# Reshaping an antibody against a helix-turn-helix regulator

The antibody covered a largely helical surface of a helix-turn-helix transcriptional regulator from Cyanophyceae, where a patch of leucine, alanine and valine lay alongside charged and polar side chains.

Target sequence: MSNDVPQSKESPLKRRREELGLTQRDIGLALGKTDQTISNWETGIYEPKMTPREFKKLCKVLQWSLEDIPEDFGPPAFSKA

Starting antibody Fv: VH: QVQLQQSGSEMARPGASVKLPCKASGDSSTFAYIHWVKQRHGHGPEWIGNIITSIEYINYAEKFKNKVTLTVDRSSRTVYMHLSRLTSEDSAVYYCTRLGGGIGKGYWGQGTSLTVSS VL: DILMTQTPLSLPVSLGDQASISCRSSQNLLDNNDDTLLEWYLQRPGQSPKLLIYKASNRASGVPDRFSGSGSGTDFTLKISRVEAEDLGIYYCFQGFDYPRTFGGGTKLEIK

This is the structural model for those sequences.
């Protein structure tokens, strides 16, 4: 397994929402964001920006405690090859 | 073990209301996002709506928004579907389901058969 | 609403035959990460639907490899390489792309 390190090479946001059965559009509607915004967070194209209210809602939806929140929502910046 | 438990059958009179439970067991992901589906005898499934249980965010199909109310009791890990002003057209099997969501965990309850008759 | 059109409505087969079921969506089901939000379900008589395929081509856990899904965009196919008795029932395609979620009208796989 190349960068078969057990770590996922995919977005932690994508992994978690799929674990819970949520689509990009489901999260977007819940936060008042577009599915493209969620996609941009998942690909790492944009740093997520949101109000505290929106962030609290996101954490509730994803069932994240403070310790669960990934530093980046997109794919890891440094992956082994 | 079955991850979504429903009642087997329910009977009601026209004009009444009924409350159909869907109890989740297993890990928290099973309970996070619950969909409801109606299937009349001899017909295909119809999506009714869903609920994100942690924030009680609900979407209804337009056809059902004045018929159905979804609620959740998080302590018992149970979602309820409330059907109001029942008619014979509400007689159907009602499923709660997780649907797939991208990793192949499309669990379905066994369905509740609702009969509305005089 | 995304219309999901299945053909054929009824597919008579003999056991051991290959079967092919088509589903066409009125809109593209590809999300912005290139995942196709199309699922296939089998409903055996008297049972709840059971997930067979998710993301158009991935078999769900426990689904035999004789089932395969393919397609992209708006045209999707479910194939069964060798039909067995437990495969009989009604097949539904389903889109999770947009609200409301919608199912196809069904294809009944039955013995000739």
């Amino acid at each position: 397994m190349s960068n078969d390190v057990p770590q996922s090479k995919e977005s932690p946001l994508k992994r978690r929402r799929e674990e819970l059965g949520l689509t990009q559009r489901d999260i977007g509607l819940a936060l008042g964001k577009t599915d493209q915004t969620i996609s941009n967070w998942e690909t790492g194209i944009y740093e997520p920006k949101m109000t505290p209210r929106e962030f609290k809602k996101l954490c509730k939806v994803l069932q994240w405690s403070l310790e669960d929140i990934p530093e980046d929502f997109g794919p890891p910046a440094f992956s082994k090859a | 073990q079955v991850q979504l438990q429903q009642s087997g059958s329910e009977m009601a009179r026209p004009g009444a209301s009924v409350k159909l439970p869907c109890k989740a067991s297993g890990d928290s992901s099973t309970f996070a996002y619950i969909h409801w589906v109606k299937q009349r005898h001899g017909h295909g499934p119809e999506w009714i709506g869903n609920i994100i249980t942690s924030i009680e965010y609900i979407n209804y199909a337009e056809k059902f928004k004045n018929k159905v109310t979804l609620t959740v009791d998080r302590s018992s890990r149970t979602v309820y579907m409330h059907l109001s002003r029942l008619t014979s057209e509400d007689s159907a099997v009602y499923y709660c389901t997780r649907l797939g969501g991208g990793i192949g965990k499309g669990y379905w309850g066994q369905g509740t058969s609702l009969t509305v008759s005089s | 609403d995304i219309l999901m059109t299945q053909t054929p409505l009824s597919l008579p087969v003999s056991l051991g035959d290959q079967a092919s079921i088509s589903c066409r969506s009125s809109q593209n089901l590809l999300d912005n990460n290139d995942d196709t939000l199309l699922e296939w379900y089998l409903q055996r008589p008297g049972q709840s639907p059971k997930l067979l395929i998710y993301k158009a081509s991935n078999r769900a856990s426990g689904v035999p490899d004789r089932f395969s899904g393919s397609g992209s965009g708006t045209d999707f196919t479910l194939k069964i390489s060798r039909v067995e008795a437990e495969d009989l029932g009604i097949y539904y395609c389903f889109q999770g792309f947009d609200y409301p979620r919608t199912f196809g009208g069904g294809t009944k796989l039955e013995i000739k």

Nothing was measured in the laboratory; all structures and outcomes were computed. Antibody residues are marked HC (heavy chain) or LC (light chain) and numbered sequentially along each chain; unmarked residues belong to the target. Each candidate was made from, and compared with, the baseline, the best design so far.

## 1. HC Gly101Ala and LC Asn32Ser

HC Gly101 in CDR-H3 grazed Glu18, Gly21 and Leu22, while LC Asn32 in CDR-L1 hydrogen-bonded to Gln36 and, through its backbone, Ser39. The predicted effect was neutral, and the baseline stayed. The alanine packed against Gly21 and the serine kept only the Gln36 bond, so a small gain may have offset a small loss.

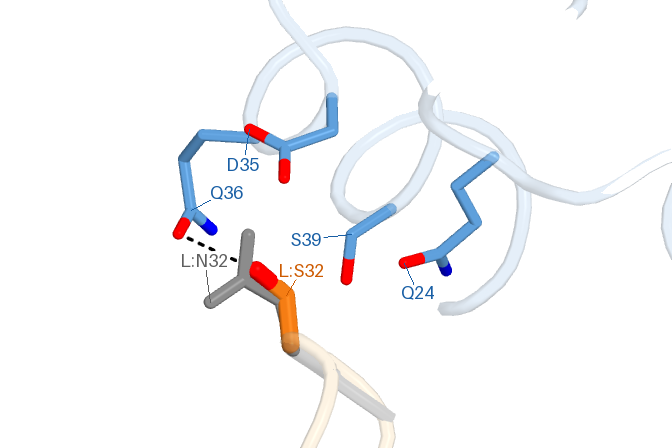
LC Asn32Ser near Gln36 and Ser39, with the old side chain gray, the new one orange and target residues blue. The close-ups each come from a single predicted structure, whose polar contacts are dashed; the text counts only contacts that most of the models share.

## 2. HC Ile52Tyr, HC Tyr57Trp, LC Leu37Phe and LC Lys55Tyr

In CDR-H2, HC Ile52 rested against Leu22 and Val61, and HC Tyr57 against Leu29 and Ala30. LC Leu37 touched Thr23, and LC Lys55 paired with Glu18. The candidate came out far behind in the prediction and was dropped. It could not be placed reliably on the target; the added aromatic bulk may have overcrowded the interface.

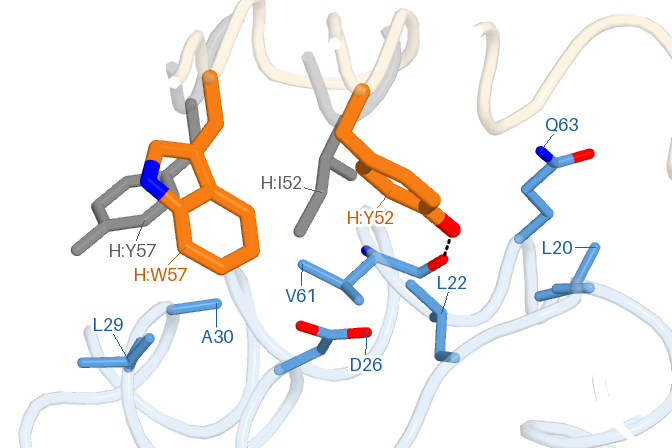
HC Ile52Tyr and HC Tyr57Trp with Leu22, Leu29, Ala30 and Val61.

## 3. HC Tyr57Phe and LC Asp35Glu

Besides packing, HC Tyr57 hydrogen-bonded to the Leu29 backbone. LC Asp35 in CDR-L1 formed a salt bridge with Lys14, close to the like-charged Glu18. Predicted affinity was higher, and both changes entered the baseline. Phenylalanine kept the packing on Leu29 and Ala30, and glutamate kept the same charged neighbors. The hydroxyl was apparently dispensable, but neither change could be credited alone.

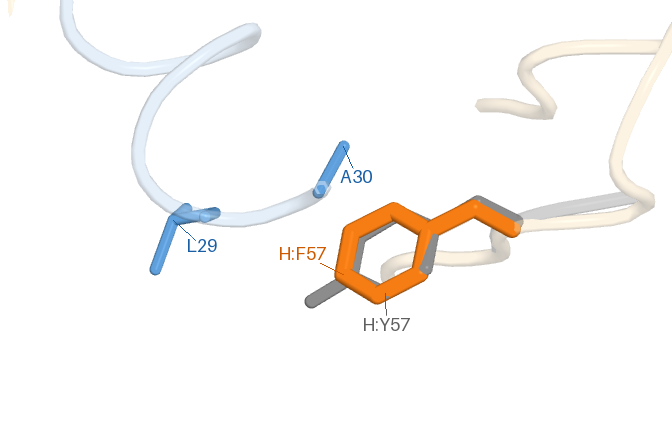
HC Tyr57Phe beside Leu29 and Ala30.

## 4. HC Ser28Gly, LC Leu37Ile, LC Phe97Leu and LC Tyr99Leu

HC Ser28 hydrogen-bonded to Gln63, and LC Leu37 brushed Thr23. In CDR-L3, LC Phe97 lay against Arg25, while LC Tyr99 bonded to Asp26 and touched Leu29. The prediction put this candidate level with the baseline, which stood. Glycine reached Gln63 through its backbone and LC Leu99 still met Leu29, perhaps cushioning the lost Asp26 bond and the fading contacts with Thr23 and Arg25.

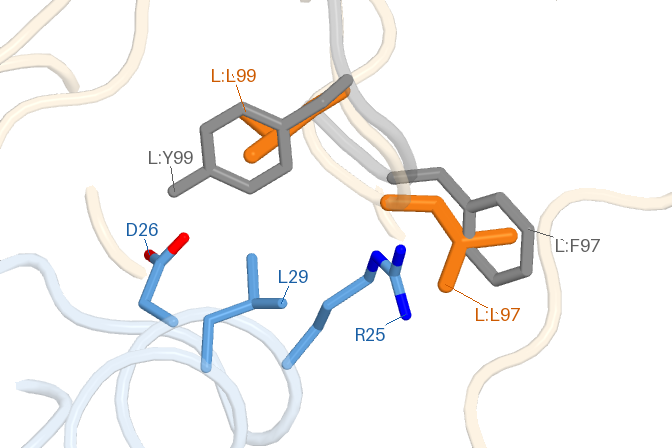
LC Tyr99Leu and LC Phe97Leu near Arg25, Asp26 and Leu29.

## 5. LC Glu35Asp and LC Phe97Tyr

LC Glu35 paired with Lys14, and LC Phe97 leaned on Arg25. Predicted affinity hardly moved, so neither change was kept. Aspartate preserved the salt bridge and tyrosine the packing. This tolerance for either acid hinted that the earlier gain owed more to HC Phe57.

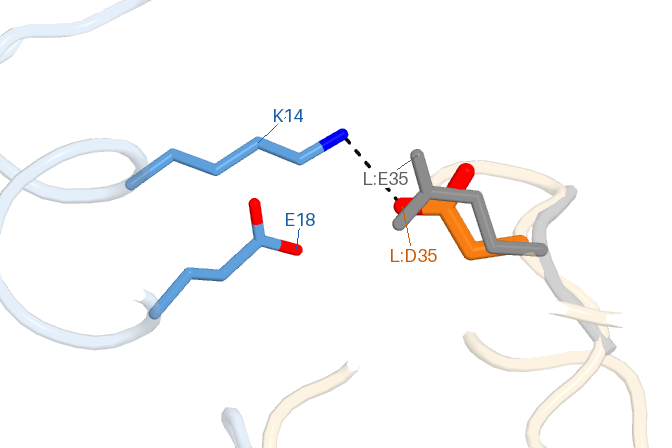
LC Glu35Asp with Lys14 and Glu18.

## 6. LC Asn33Gln

LC Asn33 in CDR-L1 made hydrogen bonds to Gln24 and Glu42. Lengthening it was computed to be neutral, leaving the baseline in place. Glutamine only skimmed these residues and their neighbors, suggesting that the bonds were worth little, as often happens when water can replace them.

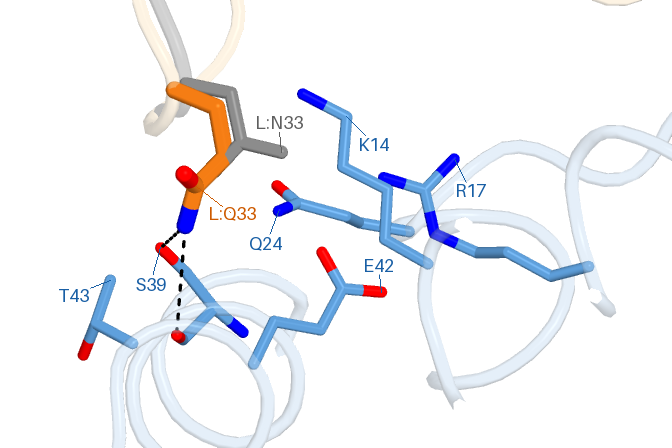
LC Asn33Gln near Gln24, Ser39 and Glu42.

## 7. LC Thr36Ile

LC Thr36, also in CDR-L1, had no lasting contact with the target. The candidate tied by the score and was set aside. Isoleucine made no stable contact either, which probably explained the indifference.

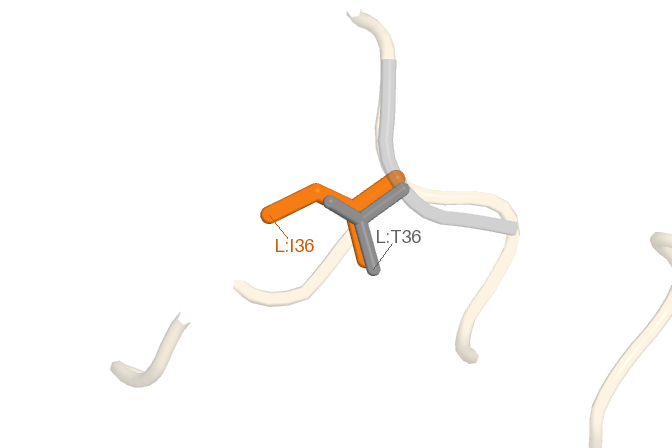
LC Thr36Ile, with no target residue near enough to show.

## 8. HC Tyr33Arg

HC Tyr33 in CDR-H1 packed against Gly21, Leu22 and Asp26 and hydrogen-bonded to the last. The change was computed to be unfavorable, and tyrosine stayed. Arginine did form a salt bridge with Asp26, bond to the Gly21 backbone and touch Leu22. Stripping water from a charge beside that leucine may have cost more than the pairing returned.

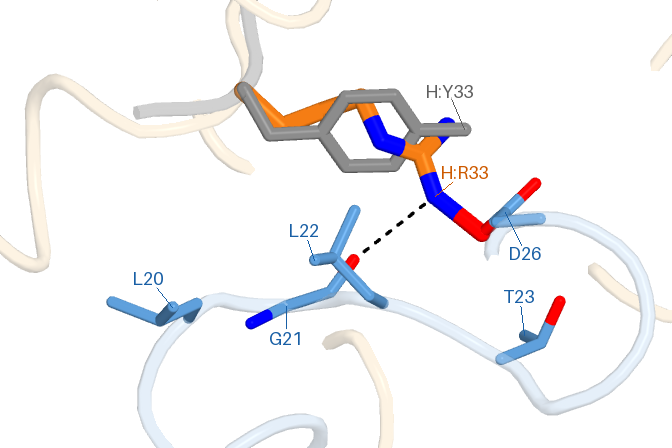
HC Tyr33Arg beside Gly21, Leu22 and Asp26.

## 9. LC Tyr99Phe

LC Tyr99 hydrogen-bonded to Asp26 and lay against Leu29. Removing its hydroxyl left predicted affinity about the same, and the baseline held. Phenylalanine retained only the Leu29 contact, so, as with leucine here, the Asp26 bond seemed expendable.

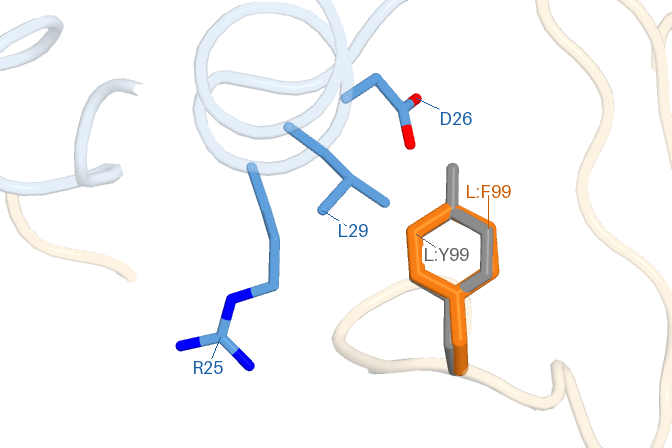
LC Tyr99Phe with Arg25, Asp26 and Leu29.

## 10. LC Asn32Gly and LC Asp98Glu

LC Asn32 now touched Ser39, while LC Asp98 in CDR-L3 paired with Arg25. The candidate came out even in the prediction and was not adopted. The glycine backbone bonded to Gln24 and Ser39, and glutamate maintained the salt bridge, so both replacements plausibly did equivalent work.

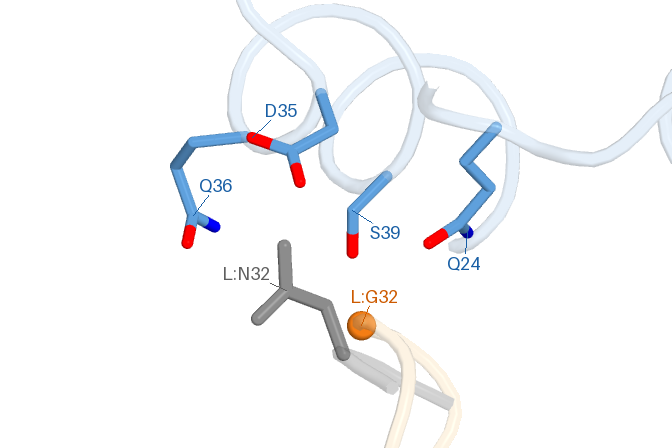
LC Asn32Gly near Gln24, Gln36 and Ser39.

## 11. HC Phe57Ile, HC Gly101Pro, LC Tyr99Pro and LC Arg101Tyr

HC Phe57 covered Leu29 and Ala30, and HC Gly101 lightly touched Glu18 and Gly21 through Thr23. LC Tyr99 met Leu29 and Asp26, with which LC Arg101 formed a salt bridge. The predicted effect was strongly negative, and the set was discarded. No dependable model of the complex emerged. The prolines could have distorted both CDR3 loops, and Asp26 lost a positive partner, but the causes could not be separated.

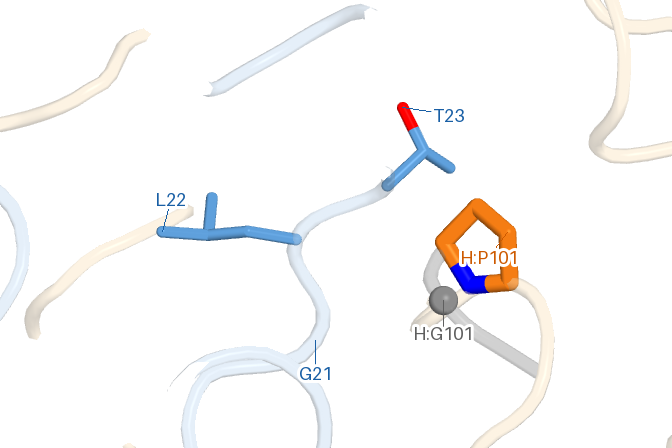
HC Gly101Pro beside Gly21, Leu22 and Thr23.

## 12. HC Tyr33Leu

HC Tyr33 still spanned Gly21, Leu22 and Asp26, hydrogen-bonding to the acid. Leucine came out ahead in the prediction and joined the baseline. It packed only against Leu22, while HC Arg98 traded a bond to the Glu19 backbone for one to that of Leu20. Taken with the arginine result, this suggested that a compact nonpolar side chain suited the site better than a partner for Asp26.

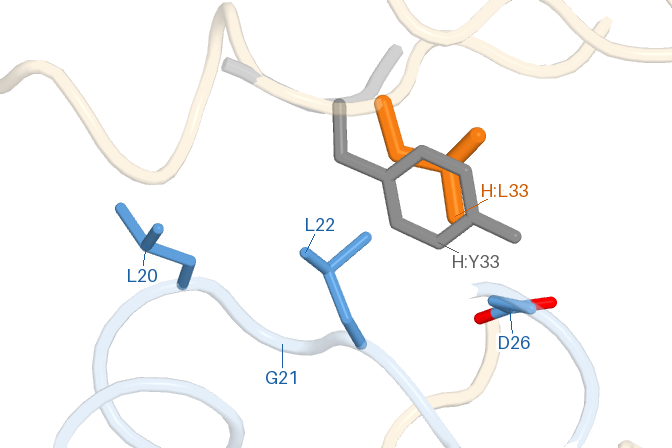
HC Tyr33Leu with Leu20, Gly21, Leu22 and Asp26.

## 13. LC Leu30Val, LC Asp31Glu, LC Asn33Gln and LC Gly96Asn

Neither LC Leu30 nor LC Asp31 in CDR-L1 engaged the target consistently. LC Asn33 bonded to Gln24 and Glu42, and LC Gly96 grazed Thr23. This candidate was superior by the score, and all four changes were carried forward.

LC Glu31 packed against Gln24 and hydrogen-bonded to the backbone of Gln24 and Arg25. LC Gln33 disengaged, while LC Asn32 exchanged its Gln36 bond for bonds to Gln24 and the target's Asp35. The other two changes added no contacts. Glutamate's extra reach was a plausible cause, although it was never tested alone.

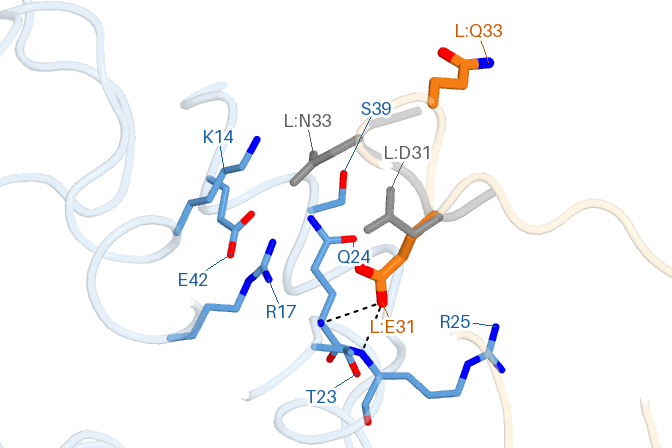
LC Asp31Glu and LC Asn33Gln near Gln24, Arg25 and Glu42.

## 14. LC Leu37Asp and LC Asp98Tyr

LC Leu37 sat against Thr23, and LC Asp98 held Arg25 in a salt bridge. The computed result was essentially unchanged, so the baseline remained. The new aspartate only brushed Thr23, tyrosine let go of Arg25, and LC Glu31 lost its contacts. New bonds from LC Gln33 to Ser39 and Glu42 may have compensated.

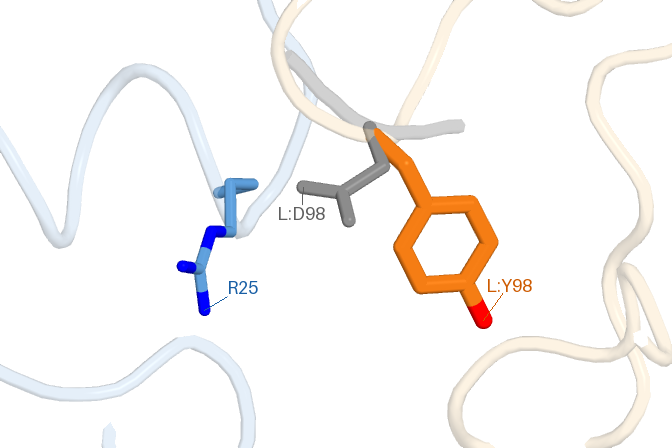
LC Asp98Tyr beside Arg25.

## 15. HC Ser28Tyr, HC Ala32Tyr, HC Arg98Tyr and LC Phe97Glu

In CDR-H1, HC Ser28 bonded to Gln63 and HC Ala32 touched Leu20. HC Arg98 in CDR-H3 bonded to the Glu19 backbone, and the LC Phe97 backbone to Arg25. Predicted affinity was much lower, and the changes were rejected.

HC Tyr32 and HC Tyr98 found contacts around Leu20, but HC Tyr28 found none and LC Glu97 scarcely reached Arg25. Packing on Glu19, Lys60 and Val61 was lost elsewhere in the heavy chain, as though the rings had wedged it outward.

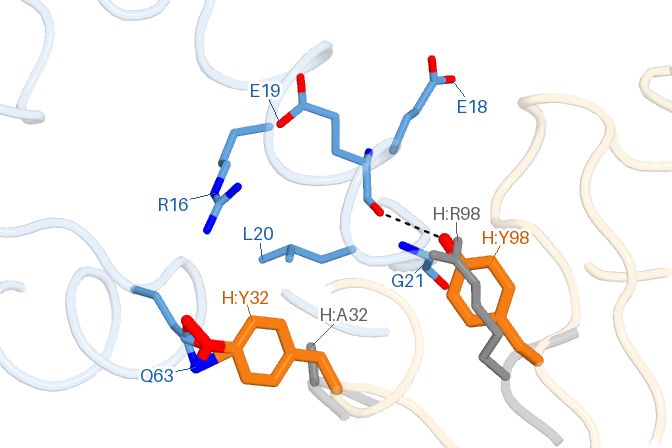
HC Arg98Tyr and HC Ala32Tyr with Glu19, Leu20, Gly21 and Gln63.

## 16. LC Asp34Gly, LC Glu35Asp, LC Thr36Ile and LC Phe97Tyr

LC Asp34 and LC Glu35 both paired with Lys14, LC Thr36 had no regular partner, and the LC Phe97 backbone bonded to Arg25. The prediction showed no clear difference, and the baseline was retained. LC Asp35 kept its salt bridge, isoleucine stayed out of contact and tyrosine packed against Arg25. Glycine gave up a bridge but also removed a charge near Glu42, possibly an even trade.

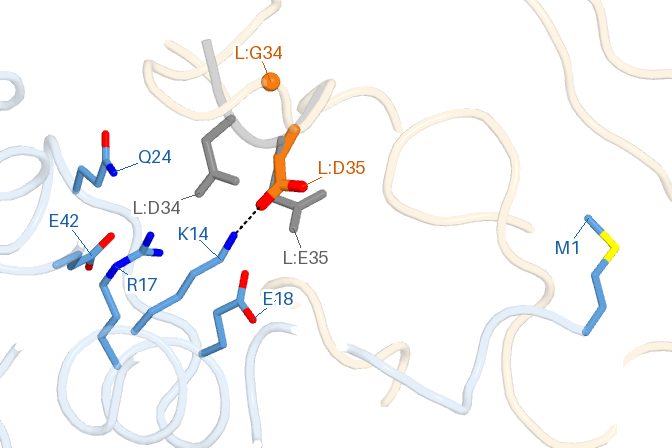
LC Glu35Asp and LC Asp34Gly near Lys14, Glu18 and Glu42.

## 17. HC Gly102Ser, LC Asp34Gly, LC Tyr99Trp and LC Arg101Asn

HC Gly102 skimmed Glu18, and LC Asp34 paired with Lys14. LC Tyr99 touched Arg25 and Leu29 and bonded to Asp26, the salt-bridge partner of LC Arg101. The candidate was far inferior by the score and was not kept.

Serine packed against Glu18 and tryptophan against Asp26 and Leu29, but both salt bridges and the LC Glu31 contacts disappeared. Since LC Asp34Gly had been tolerated in the previous set, leaving Asp26 without a countercharge beside a larger ring was the likelier cause.

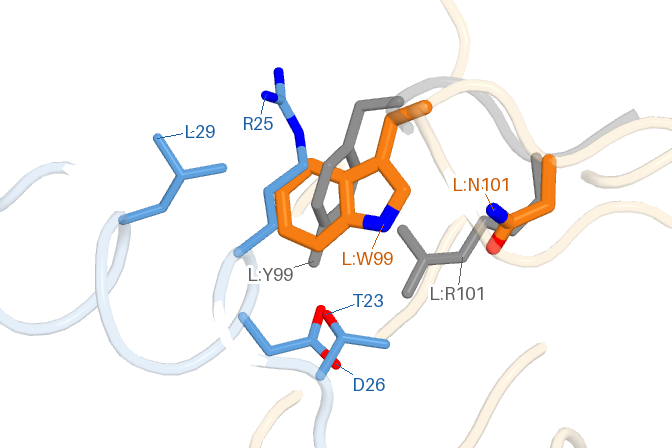
LC Tyr99Trp and LC Arg101Asn with Arg25, Asp26 and Leu29.

## The resulting design and the target's preferences

The best design overall was candidate 13: VH: QVQLQQSGSEMARPGASVKLPCKASGDSSTFALIHWVKQRHGHGPEWIGNIITSIEFINYAEKFKNKVTLTVDRSSRTVYMHLSRLTSEDSAVYYCTRLGGGIGKGYWGQGTSLTVSS VL: DILMTQTPLSLPVSLGDQASISCRSSQNLVENQDETLLEWYLQRPGQSPKLLIYKASNRASGVPDRFSGSGSGTDFTLKISRVEAEDLGIYYCFQNFDYPRTFGGGTKLEIK

It carried HC Tyr33Leu, HC Tyr57Phe, LC Leu30Val, LC Asp31Glu, LC Asn33Gln, LC Asp35Glu and LC Gly96Asn. It came out far ahead of the starting antibody in the prediction, with a confidently modelled interface.

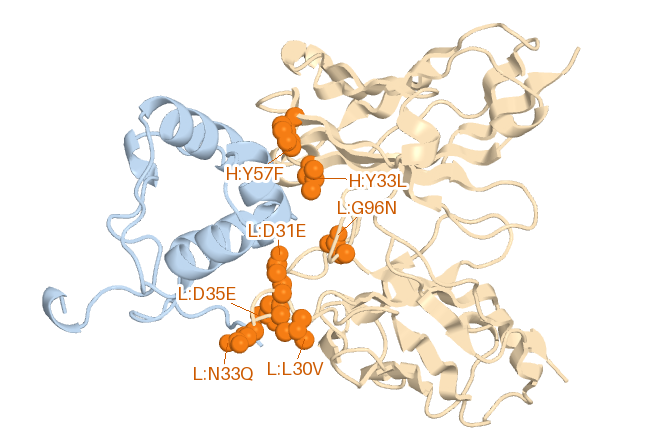
The final complex, with the target pale blue, the antibody pale orange and the changed side chains as orange spheres.

The predictions favored nonpolar heavy-chain residues over the target's hydrophobic patch. The cleanest evidence was HC Leu33 on Leu22, where leucine beat tyrosine and tyrosine beat arginine. HC Phe57 covered Leu29 and Ala30, while HC Ile52 and HC Ile55 met Val61.

On the light chain, they favored complementary charges: LC Arg101 opposite Asp26, LC Lys55 opposite Glu18, and either acid at LC position 35 opposite Lys14. LC Glu31 added a reach to the backbone of Gln24 and Arg25. These preferences were inferred from combined changes, whereas single changes showed that the hydrogen bonds of LC Asn33 and LC Tyr99 could be spared.

The predictions argued against arginine at HC position 33, against adding several bulky rings at once, and against the combinations that replaced LC Arg101, with or without prolines in the CDR3 loops.